# Designing a VH/VL binder against an AbiEi antitoxin regulator

The target is an AbiEi antitoxin, a transcriptional regulator of a type IV toxin-antitoxin system, from the Microgenomates group; the chain used may be only one domain of it. The site poses a split problem. One side is a helix rich in lysine, arginine and tyrosine, which calls for acids and aromatic rings. The other is a greasy strand surface edged by polar loops, which calls for hydrophobic side chains with some polar reach. Every structure here is computed, and so is every effect on binding, judged from how well a structure prediction model rated the interface; nothing is measured.

Target: MKNLTYSLNKLPQTVFTTREIALILGETNSDIVKSKINYYVKRGEIFALRRGMYAKDSTFSECEMITKLYTPSYISFETILSKNGVVFQYDSRIHAASYLTREITVGTIKIYYKKIKAEILTNPMGIGYENYFPEATVERAFLDTIYCYGKRQFDNVEPIDFEKCEDMLSIYEEKITKEDIQSYAHNK

Starting binder: VH: QVHLVQSGAEVKKPGASVKVSCKASGYTSPYYLIHWVRQAPGQRLEWMGWIDMYRGEARYSQKFQDRVTITRDTSASTAYMELSSLRSEDTAVYYCALIGDEEGMTARDIWGQGTMVTVSS VL: DIVMTQSPDSLAVSLGERATINCKSSQNHLSSLILLLKFAWYQQKPGQPPKLLFYWASTRASGVPDRFSGSGSGTDFTLTISSLQAEDVAVYYCHQSFKGLQTFGGGTKVEIK

Here is the predicted structure of the unmutated complex.
């Protein structure tokens, strides 16, 4: 049997689905996969986060889990805006763009998925994977917020590159205009 | 149809050792742990350790690690728990168990019938 | 090392009335570790091995009557029997596993008043 722990420790990800583990083990039989996973969990070598999702140690990236629960999805909105100093209000929820709107809690992790149009959701502009999960740039999160929630005030627009915002406007099908972006740019 | 069948009751004197066996049958996966849990009369359940039936590695609770040895015979699908330097307070029922969750091949807990070990002078 | 503290040690309840059993884990890290903890409830009748009632705190094991419910948040867990029946007379144990180590609570003896 392949040593699952050894294989997982070579990978940079911290969260794995049952399907991902099956591929790593090279196992096609779902009952055997579940038996092996249960064995590794019972040995304390991997950690169940919920049914079908496992962490390779007791700490893990919450955003990896969140973007694997409902696919496709990416981290955006208040989560990215706050991370980049655009909004100062605390929100304990982690916000993601998704194909559905849903608020869920996994353990103590509060998650808000906001439905966004499929053509936008699947567009790769302004979506990176540098932290091993799909994550919006501050510019993409800014535009997603305006698209889903309308124009609003932001605490600090200095981190936003408005030229990059303009380059992405086409993915929003005229729902966000160049004039909308420029009104924020003039406020700095 | 998974069963755990334990060896019969034992009476021992203080200072002796006891070895209890636990035979697993009807189990189709090689990837499982056999746990050992004891219960003195009127007392709480105490976890003693487990044996990995596939790798042969054992893990022990801190309380018992100096006196307990847990082993297995892969060909017989049998786990063994040996407790040495017995004292009267070791008088208890000793259980073997498959402690599982819904996601594994052991979708529920399976417990052996228990083995009464009596330590008396 | 995890310590599981049950209360009360014993409980006498009239037939048809509610029984409530509490269990507290000594685990101090709530947010990241609750998702990884495996909390369970067991029922044990005299001369029998323990029987699993709930795993993952609130997920009912097969064959467990609806009058039983499990709940919990943080380090505090509760088993409730909404309407006690004669066959529910038993000792109830909470259980938690962490990194392969197993810990049982001290037990709560439930009797008919």
């Amino acid at each position: 049997m392949k040593n699952l722990t050894y294989s997982l420790n070579k990978l940079p990800q911290t969260v794995f689905t049952t399907r991902e583990i099956a591929l790593i083990l090279g196992e096609t039989n779902s009952d055997i996969v579940k038996s092996k996973i249960n064995y590794y969990v019972k040995r304390g070598e991997i950690f169940a986060l919920r049914r079908g999702m496992y962490a390779k140690d007791s700490t893990f990236s919450e955003c990896e889990m969140i973007t694997k629960l409902y696919t496709p999805s990416y981290i955006s909105f208040e989560t990215i805006l706050s991370k980049n100093g655009v909004v100062f209000q605390y929100d304990s929820r982690i916000h993601a763009a998704s194909y559905l709107t849903r608020e869920i809690t996994v353990g103590t992790i509060k998650i808000y998925y906001k439905k966004i149009k499929a053509e936008i959701l699947t567009n790769p502009m302004g979506i990176g994977y540098e932290n091993y999960f799909p994550e919006a740039t501050v510019e993409r999160a800014f535009l997603d917020t305006i698209y889903c929630y309308g124009k609003r005030q932001f605490d600090n627009v200095e981190p936003i590159d408005f030229e990059k915002c303009e380059d992405m406007l086409s993915i929003y099908e005229e729902k966000i205009t160049k004039e909308d972006i420029q009104s924020y740019a003039h406020n700095k | 149809q998974v069963h755990l069948v334990q060896s019969g009751a034992e009476v021992k004197k203080p200072g002796a050792s006891v070895k209890v066996s636990c035979k697993a049958s009807g189990y189709t996966s090689p990837y499982y742990l056999i746990h050992w849990v004891r219960q003195a009369p009127g007392q709480r359940l105490e976890w003693m350790g487990w044996i990995d039936m596939y790798r042969g590695e054992a893990r022990y609770s801190q309380k018992f690690q100096d006196r307990v040895t847990i082993t297995r015979d892969t060909s017989a699908s049998t786990a063994y728990m040996e407790l040495s330097s017995l004292r009267s307070e070791d008088t208890a029922v000793y259980y073997c168990a498959l402690i599982g969750d819904e996601e594994g091949m052991t979708a529920r807990d399976i417990w052996g019938q228990g083995t009464m070990v009596t330590v008396s002078s | 090392d995890i310590v599981m503290t049950q209360s009360p040690d014993s409980l006498a309840v009239s037939l048809g009335e509610r029984a409530t059993i509490n269990c507290k884990s000594s685990q101090n890290h709530l947010s990241s570790l609750i998702l990884l903890l495996k909390f369970a409830w067991y029922q044990q009748k005299p001369g029998q091995p323990p029987k699993l009632l709930f795993y993952w705190a609130s997920t009912r094991a097969s064959g467990v009557p609806d009058r039983f419910s499990g709940s919990g948040s943080g380090t505090d867990f509760t088993l409730t029997i909404s309407s006690l029946q004669a066959e529910d007379v038993a000792v109830y144990y909470c259980h938690q596993s962490f990194k392969g180590l197993q810990t049982f609570g001290g037990g709560t003896k439930v009797e008919i008043k």

Numbering runs sequentially along each chain. In the starting model, VH covers the target helix around Y39, K42 and R43, while VL covers F47, L49, F60 and I109. Each trial tests a pair of swaps on the working design, meaning the best binder so far.

## 1. VL L30E with VL K38N

Both residues sit in CDR-L1. L30 has no steady contact with the target, and K38 only grazes V41 and A48. Carrying both swaps, the binder is now predicted to bind the target more readily, and the pair joins the working design. E30 hydrogen-bonds to target S58, N38 makes no steady contact, and nearby VL I34 now packs against L49. A likely reason is that a polar side chain at position 30 suits the polar S58 better than leucine does, though the gain belongs to the pair.

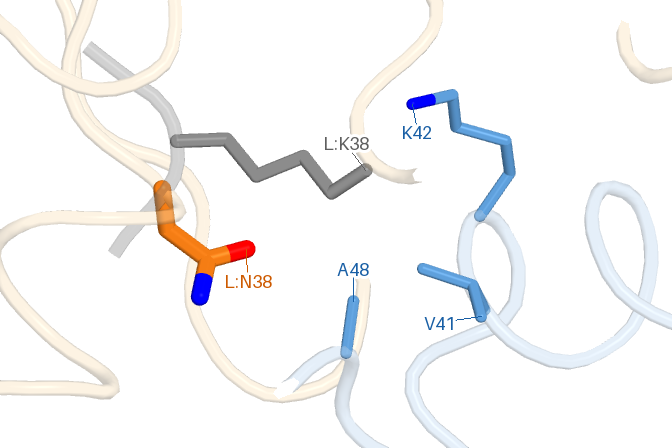
Close-up of VL K38N with target V41, K42 and A48; the old side chain is gray, the new one orange and the target's residues blue. Dashes in these pictures mark polar contacts in a single prediction; the discussion ignores those that don't recur across predictions.

## 2. VH Y54S with VL L33K

In CDR-H2, Y54 stacks against target Y39. In CDR-L1, L33 packs on L49, V106 and G107. The two swaps together are predicted to weaken affinity for the target, so the working design stays as it was. S54 hardly reaches Y39. K33 packs on F60 and I109 and forms a salt bridge with E62, yet hydrogen bonds from VH S29 to S35 and from VL S32 to T108 disappear. Probably the small serine gives up too much aromatic surface, or the charged lysine sits poorly among greasy residues; the pair can't say which.

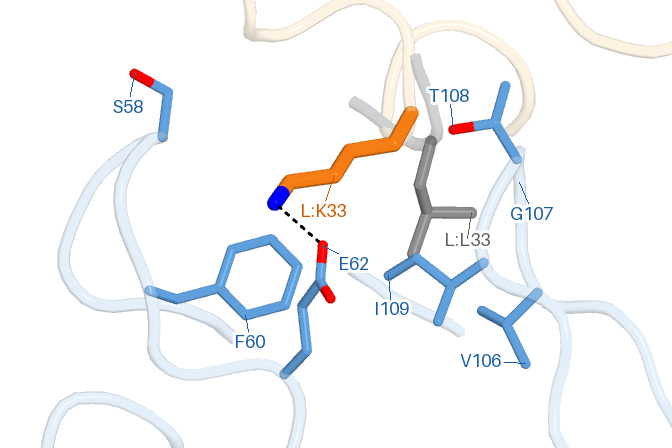
Close-up of VL L33K with target S58, F60, E62, V106, G107, T108 and I109.

## 3. VH Y31F with VH E102D

Y31 in CDR-H1 packs on target K36 and Y39, and E102 in CDR-H3 forms a salt bridge with K42. The verdict on the pair is essentially unchanged binding, as predicted, and neither swap is kept. F31 still covers K36 and Y39 and also meets M1, while D102 keeps the salt bridge. This fits the conservative chemistry: the ring stays at one position and the negative charge at the other.

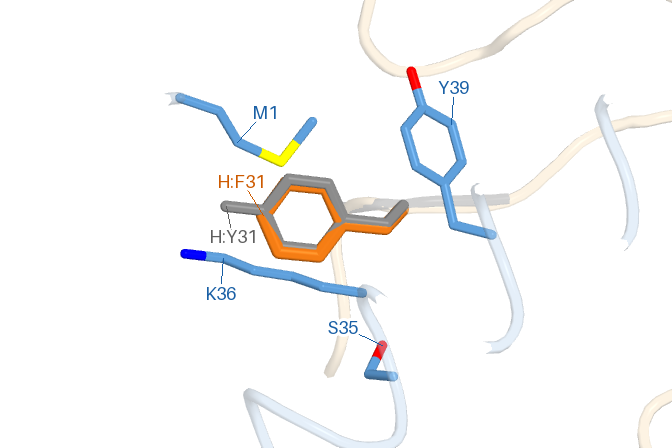
Close-up of VH Y31F with target M1, S35, K36 and Y39.

## 4. VH R108L with VL L35A

R108 lies late in CDR-H3 and L35 in CDR-L1. In the working design, neither has a steady target contact. Bearing both substitutions, the binder is predicted to bind the target more strongly, and both are carried forward. L108 and A35 don't touch the target steadily either. The new contacts arise elsewhere in VH: Y27 hydrogen-bonds to K42, Y31 reaches S35, and I99 packs on K42. Any benefit is therefore presumably indirect, and the contacts don't show how it arises.

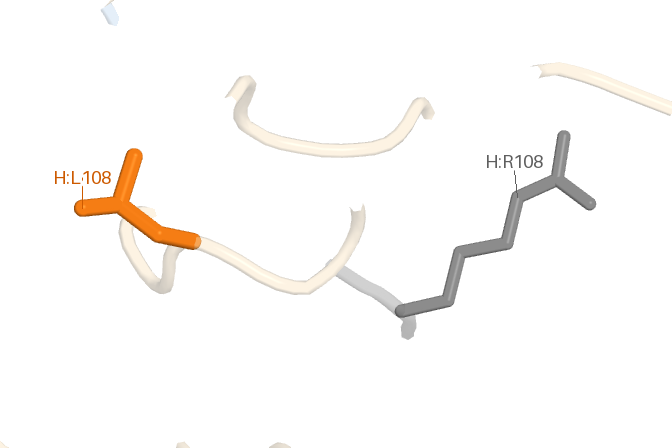
Close-up of VH R108L, with the old binder laid onto the new pose; no target residue is close enough to be drawn.

## 5. VL L37R with VL K99R

L37 in CDR-L1 packs on target L49, and K99 in CDR-L3 packs on F47. With these swaps in place, the binder is now predicted to bind the target more readily, and both enter the working design. R37 still packs on L49 and its side chain adds a hydrogen bond to that residue's backbone. R99 keeps F47 and gains a salt bridge with D57 and a hydrogen bond to S58. VH loses some contacts, including a salt bridge from E102 to R51. The likely advantage is that arginine adds polar bonds while keeping the packing, though the two positions aren't separated.

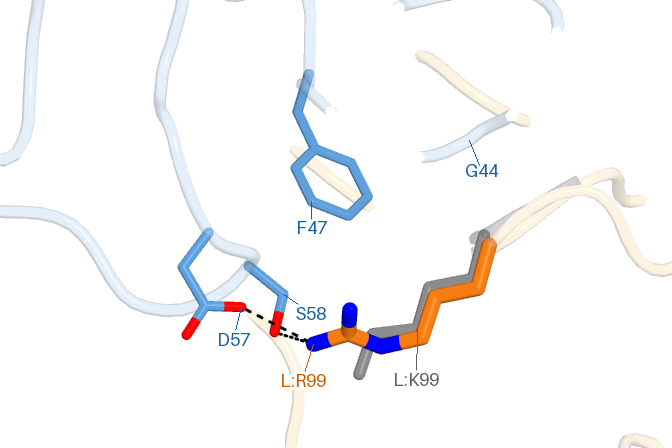
Close-up of VL K99R with target G44, F47, D57 and S58.

## 6. VL S31G with VL N38Y

Both are CDR-L1 positions with light contacts: S31 brushes S58 and F60, and N38 brushes F47. On this pair, the prediction is a large loss of affinity for the target, and the working design stands. Y38 actually gains contacts, packing on F47 and hydrogen-bonding to the backbone of A48, while G31 touches nothing steadily. The contacts don't account for so large a drop.

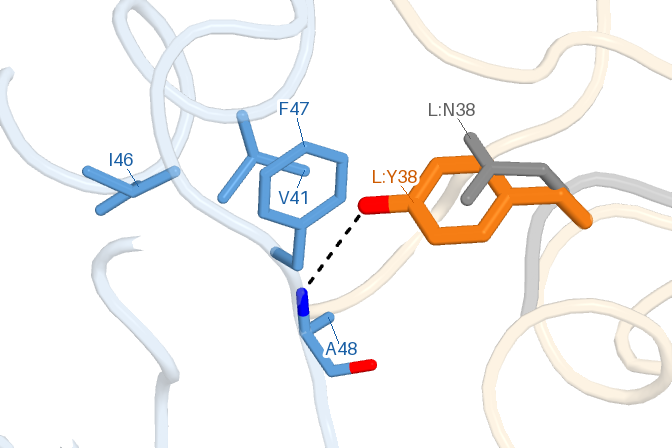
Close-up of VL N38Y with target V41, I46, F47 and A48.

## 7. VH E103M with VL N38F

E103 in CDR-H3 packs on target R51 and hydrogen-bonds to Y54 and the backbone of G52. N38 again only brushes F47. The predicted verdict on the pair is reduced binding, and neither swap is kept. M103 turns to K34, I37 and N38 of the target, and F38 packs on F47, but VL R37 loses its packing on L49 and W56 its packing on R50. One plausible cause is that uncharged methionine can't replace glutamate's polar bonds, though F38 may share the blame.

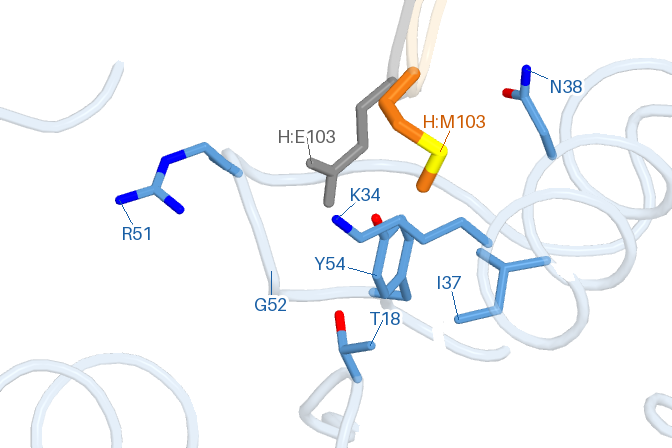
Close-up of VH E103M with target T18, K34, I37, N38, R51, G52 and Y54.

## 8. VH G104P with VL I34N

The backbone of G104, in CDR-H3, hydrogen-bonds to target N38. I34, in CDR-L1, packs on F47, S58 and F60. Bearing both substitutions, the binder is predicted to bind the target less strongly, so the working design is unchanged. P104 packs on A48 and Y54 but loses the bond to N38, and N34 loses F60. Neighboring VH D101 picks up bonds to S35 and N38, while E103 loses R51, G52 and Y54. The loss of E103's polar contacts may matter most, but polar asparagine in a greasy spot could also contribute.

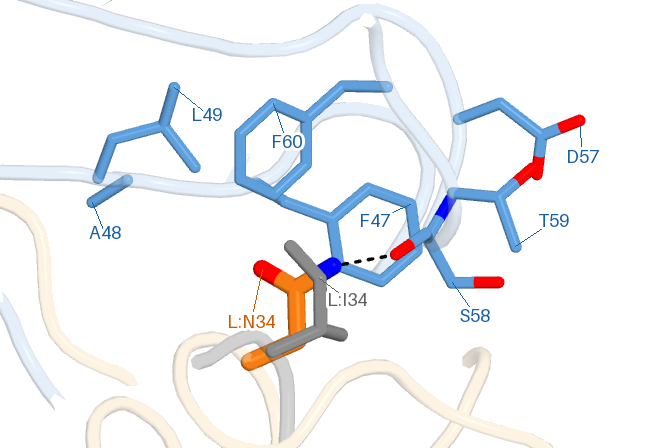
Close-up of VL I34N with target F47, A48, L49, D57, S58, T59 and F60.

## 9. VH I99L with VL S32N

I99 in CDR-H3 packs on target K42, and S32 in CDR-L1 lightly touches T108. With both swaps, the binder is now predicted to bind the target about as before, and they are set aside. L99 holds the same contact with K42, and N32 packs on T108. Leucine and isoleucine are close in size and greasiness, which probably explains the tolerance at position 99.

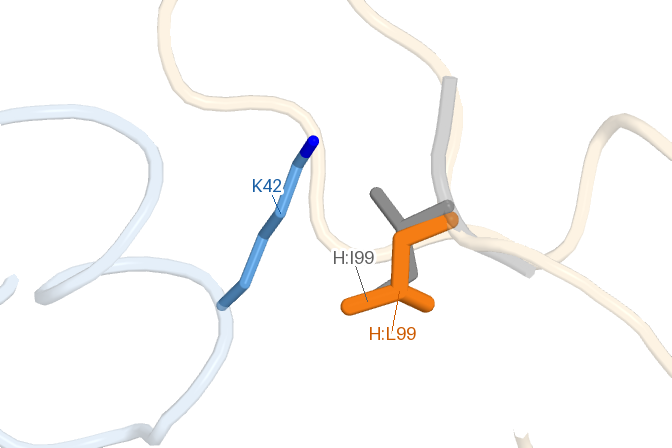
Close-up of VH I99L with target K42.

## 10. VH G104V with VL G100Q

G104 offers its backbone hydrogen bond to target N38, and G100 in CDR-L3 lightly touches R43 and G44. The pair is predicted to weaken affinity for the target, and the working design holds. V104 only grazes N38, and Q100 only grazes R43. VH E103 gains a salt bridge with R51 but loses its hydrogen bonds to Y54 and G52. The bulkier side chain at 104 is a reasonable suspect, though Q100 can't be excluded.

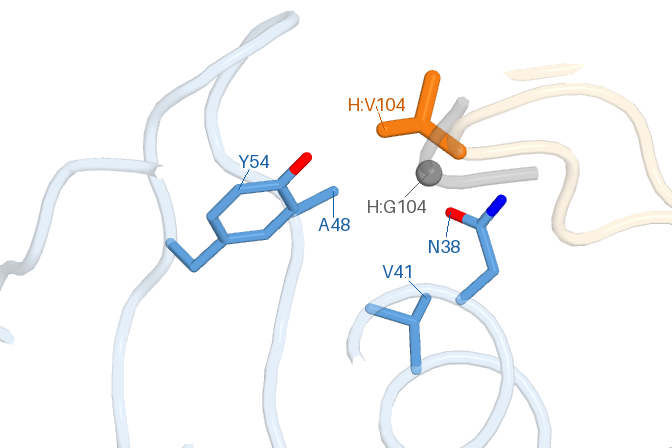
Close-up of VH G104V with target N38, V41, A48 and Y54.

## 11. VH D101E with VL S32H

D101 in CDR-H3 skims target N38 and K42, and S32 skims T108. The predicted verdict is practically unchanged binding, and neither swap is adopted. E101 still skims N38, H32 packs on T108, and VH R55 loses its packing on R43. D101E preserves the charge at a position with little contact, so a small effect is unsurprising.

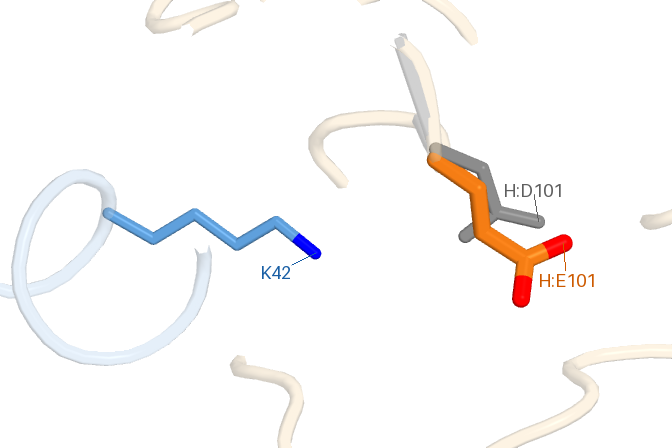
Close-up of VH D101E with target K42.

## 12. VH Y31N with VL R37L

Y31 packs on target M1, S35, K36 and Y39. R37 packs on L49 and hydrogen-bonds to its backbone; leucine is the residue the starting binder had there. Bearing both substitutions, the binder is predicted to bind the target less strongly, and the working design keeps Y31 and R37. N31 retains only Y39, and L37 keeps the packing but not the hydrogen bond. VH Y54 also lets go of M1 and Y39. Losing the aromatic ring at 31 is a likely cost, as is losing the polar bond at 37.

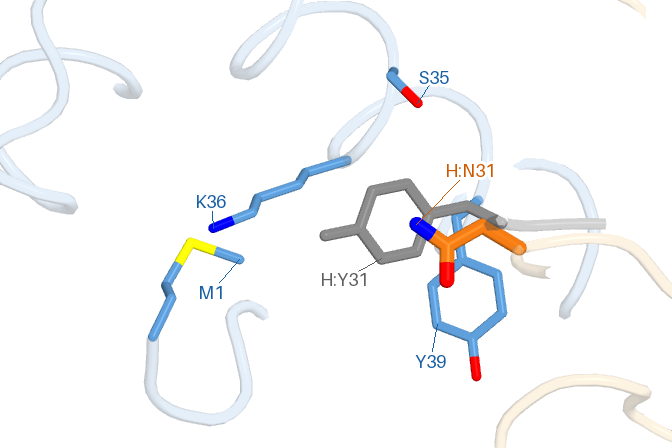
Close-up of VH Y31N with target M1, S35, K36 and Y39.

## 13. VH Y31F with VH E102D

This is the pair from trial 3, now on the current working design. Y31 packs on target M1, S35, K36 and Y39, while E102 merely skims N38. The binder is now predicted to bind the target much as before, and the swaps aren't carried forward. F31 keeps all four neighbors and D102 still skims N38. It seems the ring, rather than tyrosine's hydroxyl, does the work at 31.

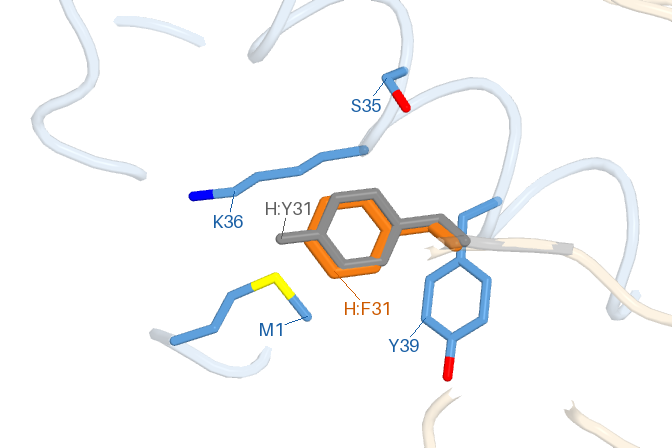
Close-up of VH Y31F with target M1, S35, K36 and Y39.

## 14. VH I99E with VL S31E

I99 packs on target K42, and S31 brushes S58 and F60. The pair is predicted to leave affinity for the target roughly as is, and the working design stays put. E99 still packs on K42 without a recorded salt bridge, and E31 brushes only S58. The unchanged contact at K42 may be why the switch from greasy to acidic matters so little.

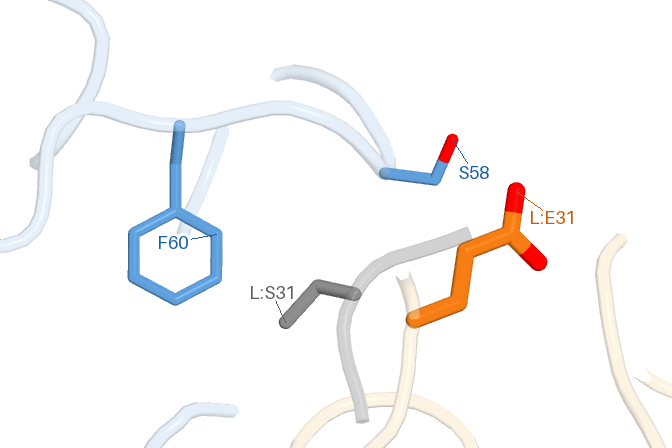
Close-up of VL S31E with target S58 and F60.

## 15. VH S29K with VH D52E

S29 in CDR-H1 grazes target S35. D52 in CDR-H2 packs on and hydrogen-bonds to Y39, and forms a salt bridge with R43. The predicted verdict on the pair is about the same binding, and neither swap is kept. K29 comes near the like-charged K42, and E52 only packs on Y39. Why these losses cost so little isn't clear from the contacts; VH E57, which also pairs with R43, may compensate.

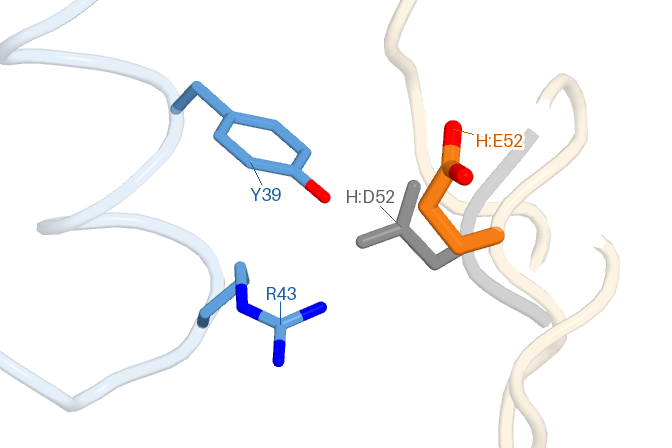
Close-up of VH D52E with target Y39 and R43.

## The final design

The best binder overall is the working design set in trial 5. It carries VH R108L and VL L30E, L35A, L37R, K38N and K99R, and is predicted to bind far better than the start.

Final binder: VH: QVHLVQSGAEVKKPGASVKVSCKASGYTSPYYLIHWVRQAPGQRLEWMGWIDMYRGEARYSQKFQDRVTITRDTSASTAYMELSSLRSEDTAVYYCALIGDEEGMTALDIWGQGTMVTVSS VL: DIVMTQSPDSLAVSLGERATINCKSSQNHESSLIALRNFAWYQQKPGQPPKLLFYWASTRASGVPDRFSGSGSGTDFTLTISSLQAEDVAVYYCHQSFRGLQTFGGGTKVEIK

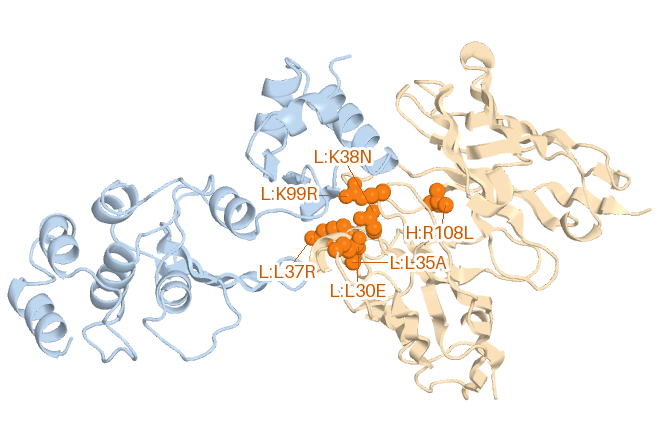
The whole final complex, with the target pale blue, the binder pale orange, and the side chains that differ from the start as orange spheres.

## What this target wants from a binder

On the helix side, the predictions favor an aromatic ring at VH 31 against M1, K36 and Y39: phenylalanine does as well as tyrosine, while asparagine appears in a weaker pair. Tyrosine at VH 54 looks useful against Y39, though serine was tested only alongside another swap. Acids at VH 52 and 57 face R43, and position 52 accepts either aspartate or glutamate.

In CDR-H3, keep glutamate at VH 103 and glycine at 104. Methionine at 103, and proline or valine at 104, all come in weaker pairs, and each time E103's bonds to G52 and Y54 are lost. Positions 99, 101 and 102 are more forgiving of the swaps tried.

On the strand side, VL 33 and 34 look best greasy, against F47, L49, F60 and I109. Arginine suits VL 37 and 99, where it can pack and form polar bonds together. At VL 38, small, polar asparagine is the safer choice: the pairs that brought in tyrosine or phenylalanine were weaker, even with more contact to F47. VL 32 tolerates asparagine or histidine.

The broader lesson is that added contacts don't guarantee a better prediction. Avoid trading away aromatic cover on the helix or polar bonds at the loops, and test paired swaps singly before trusting either one.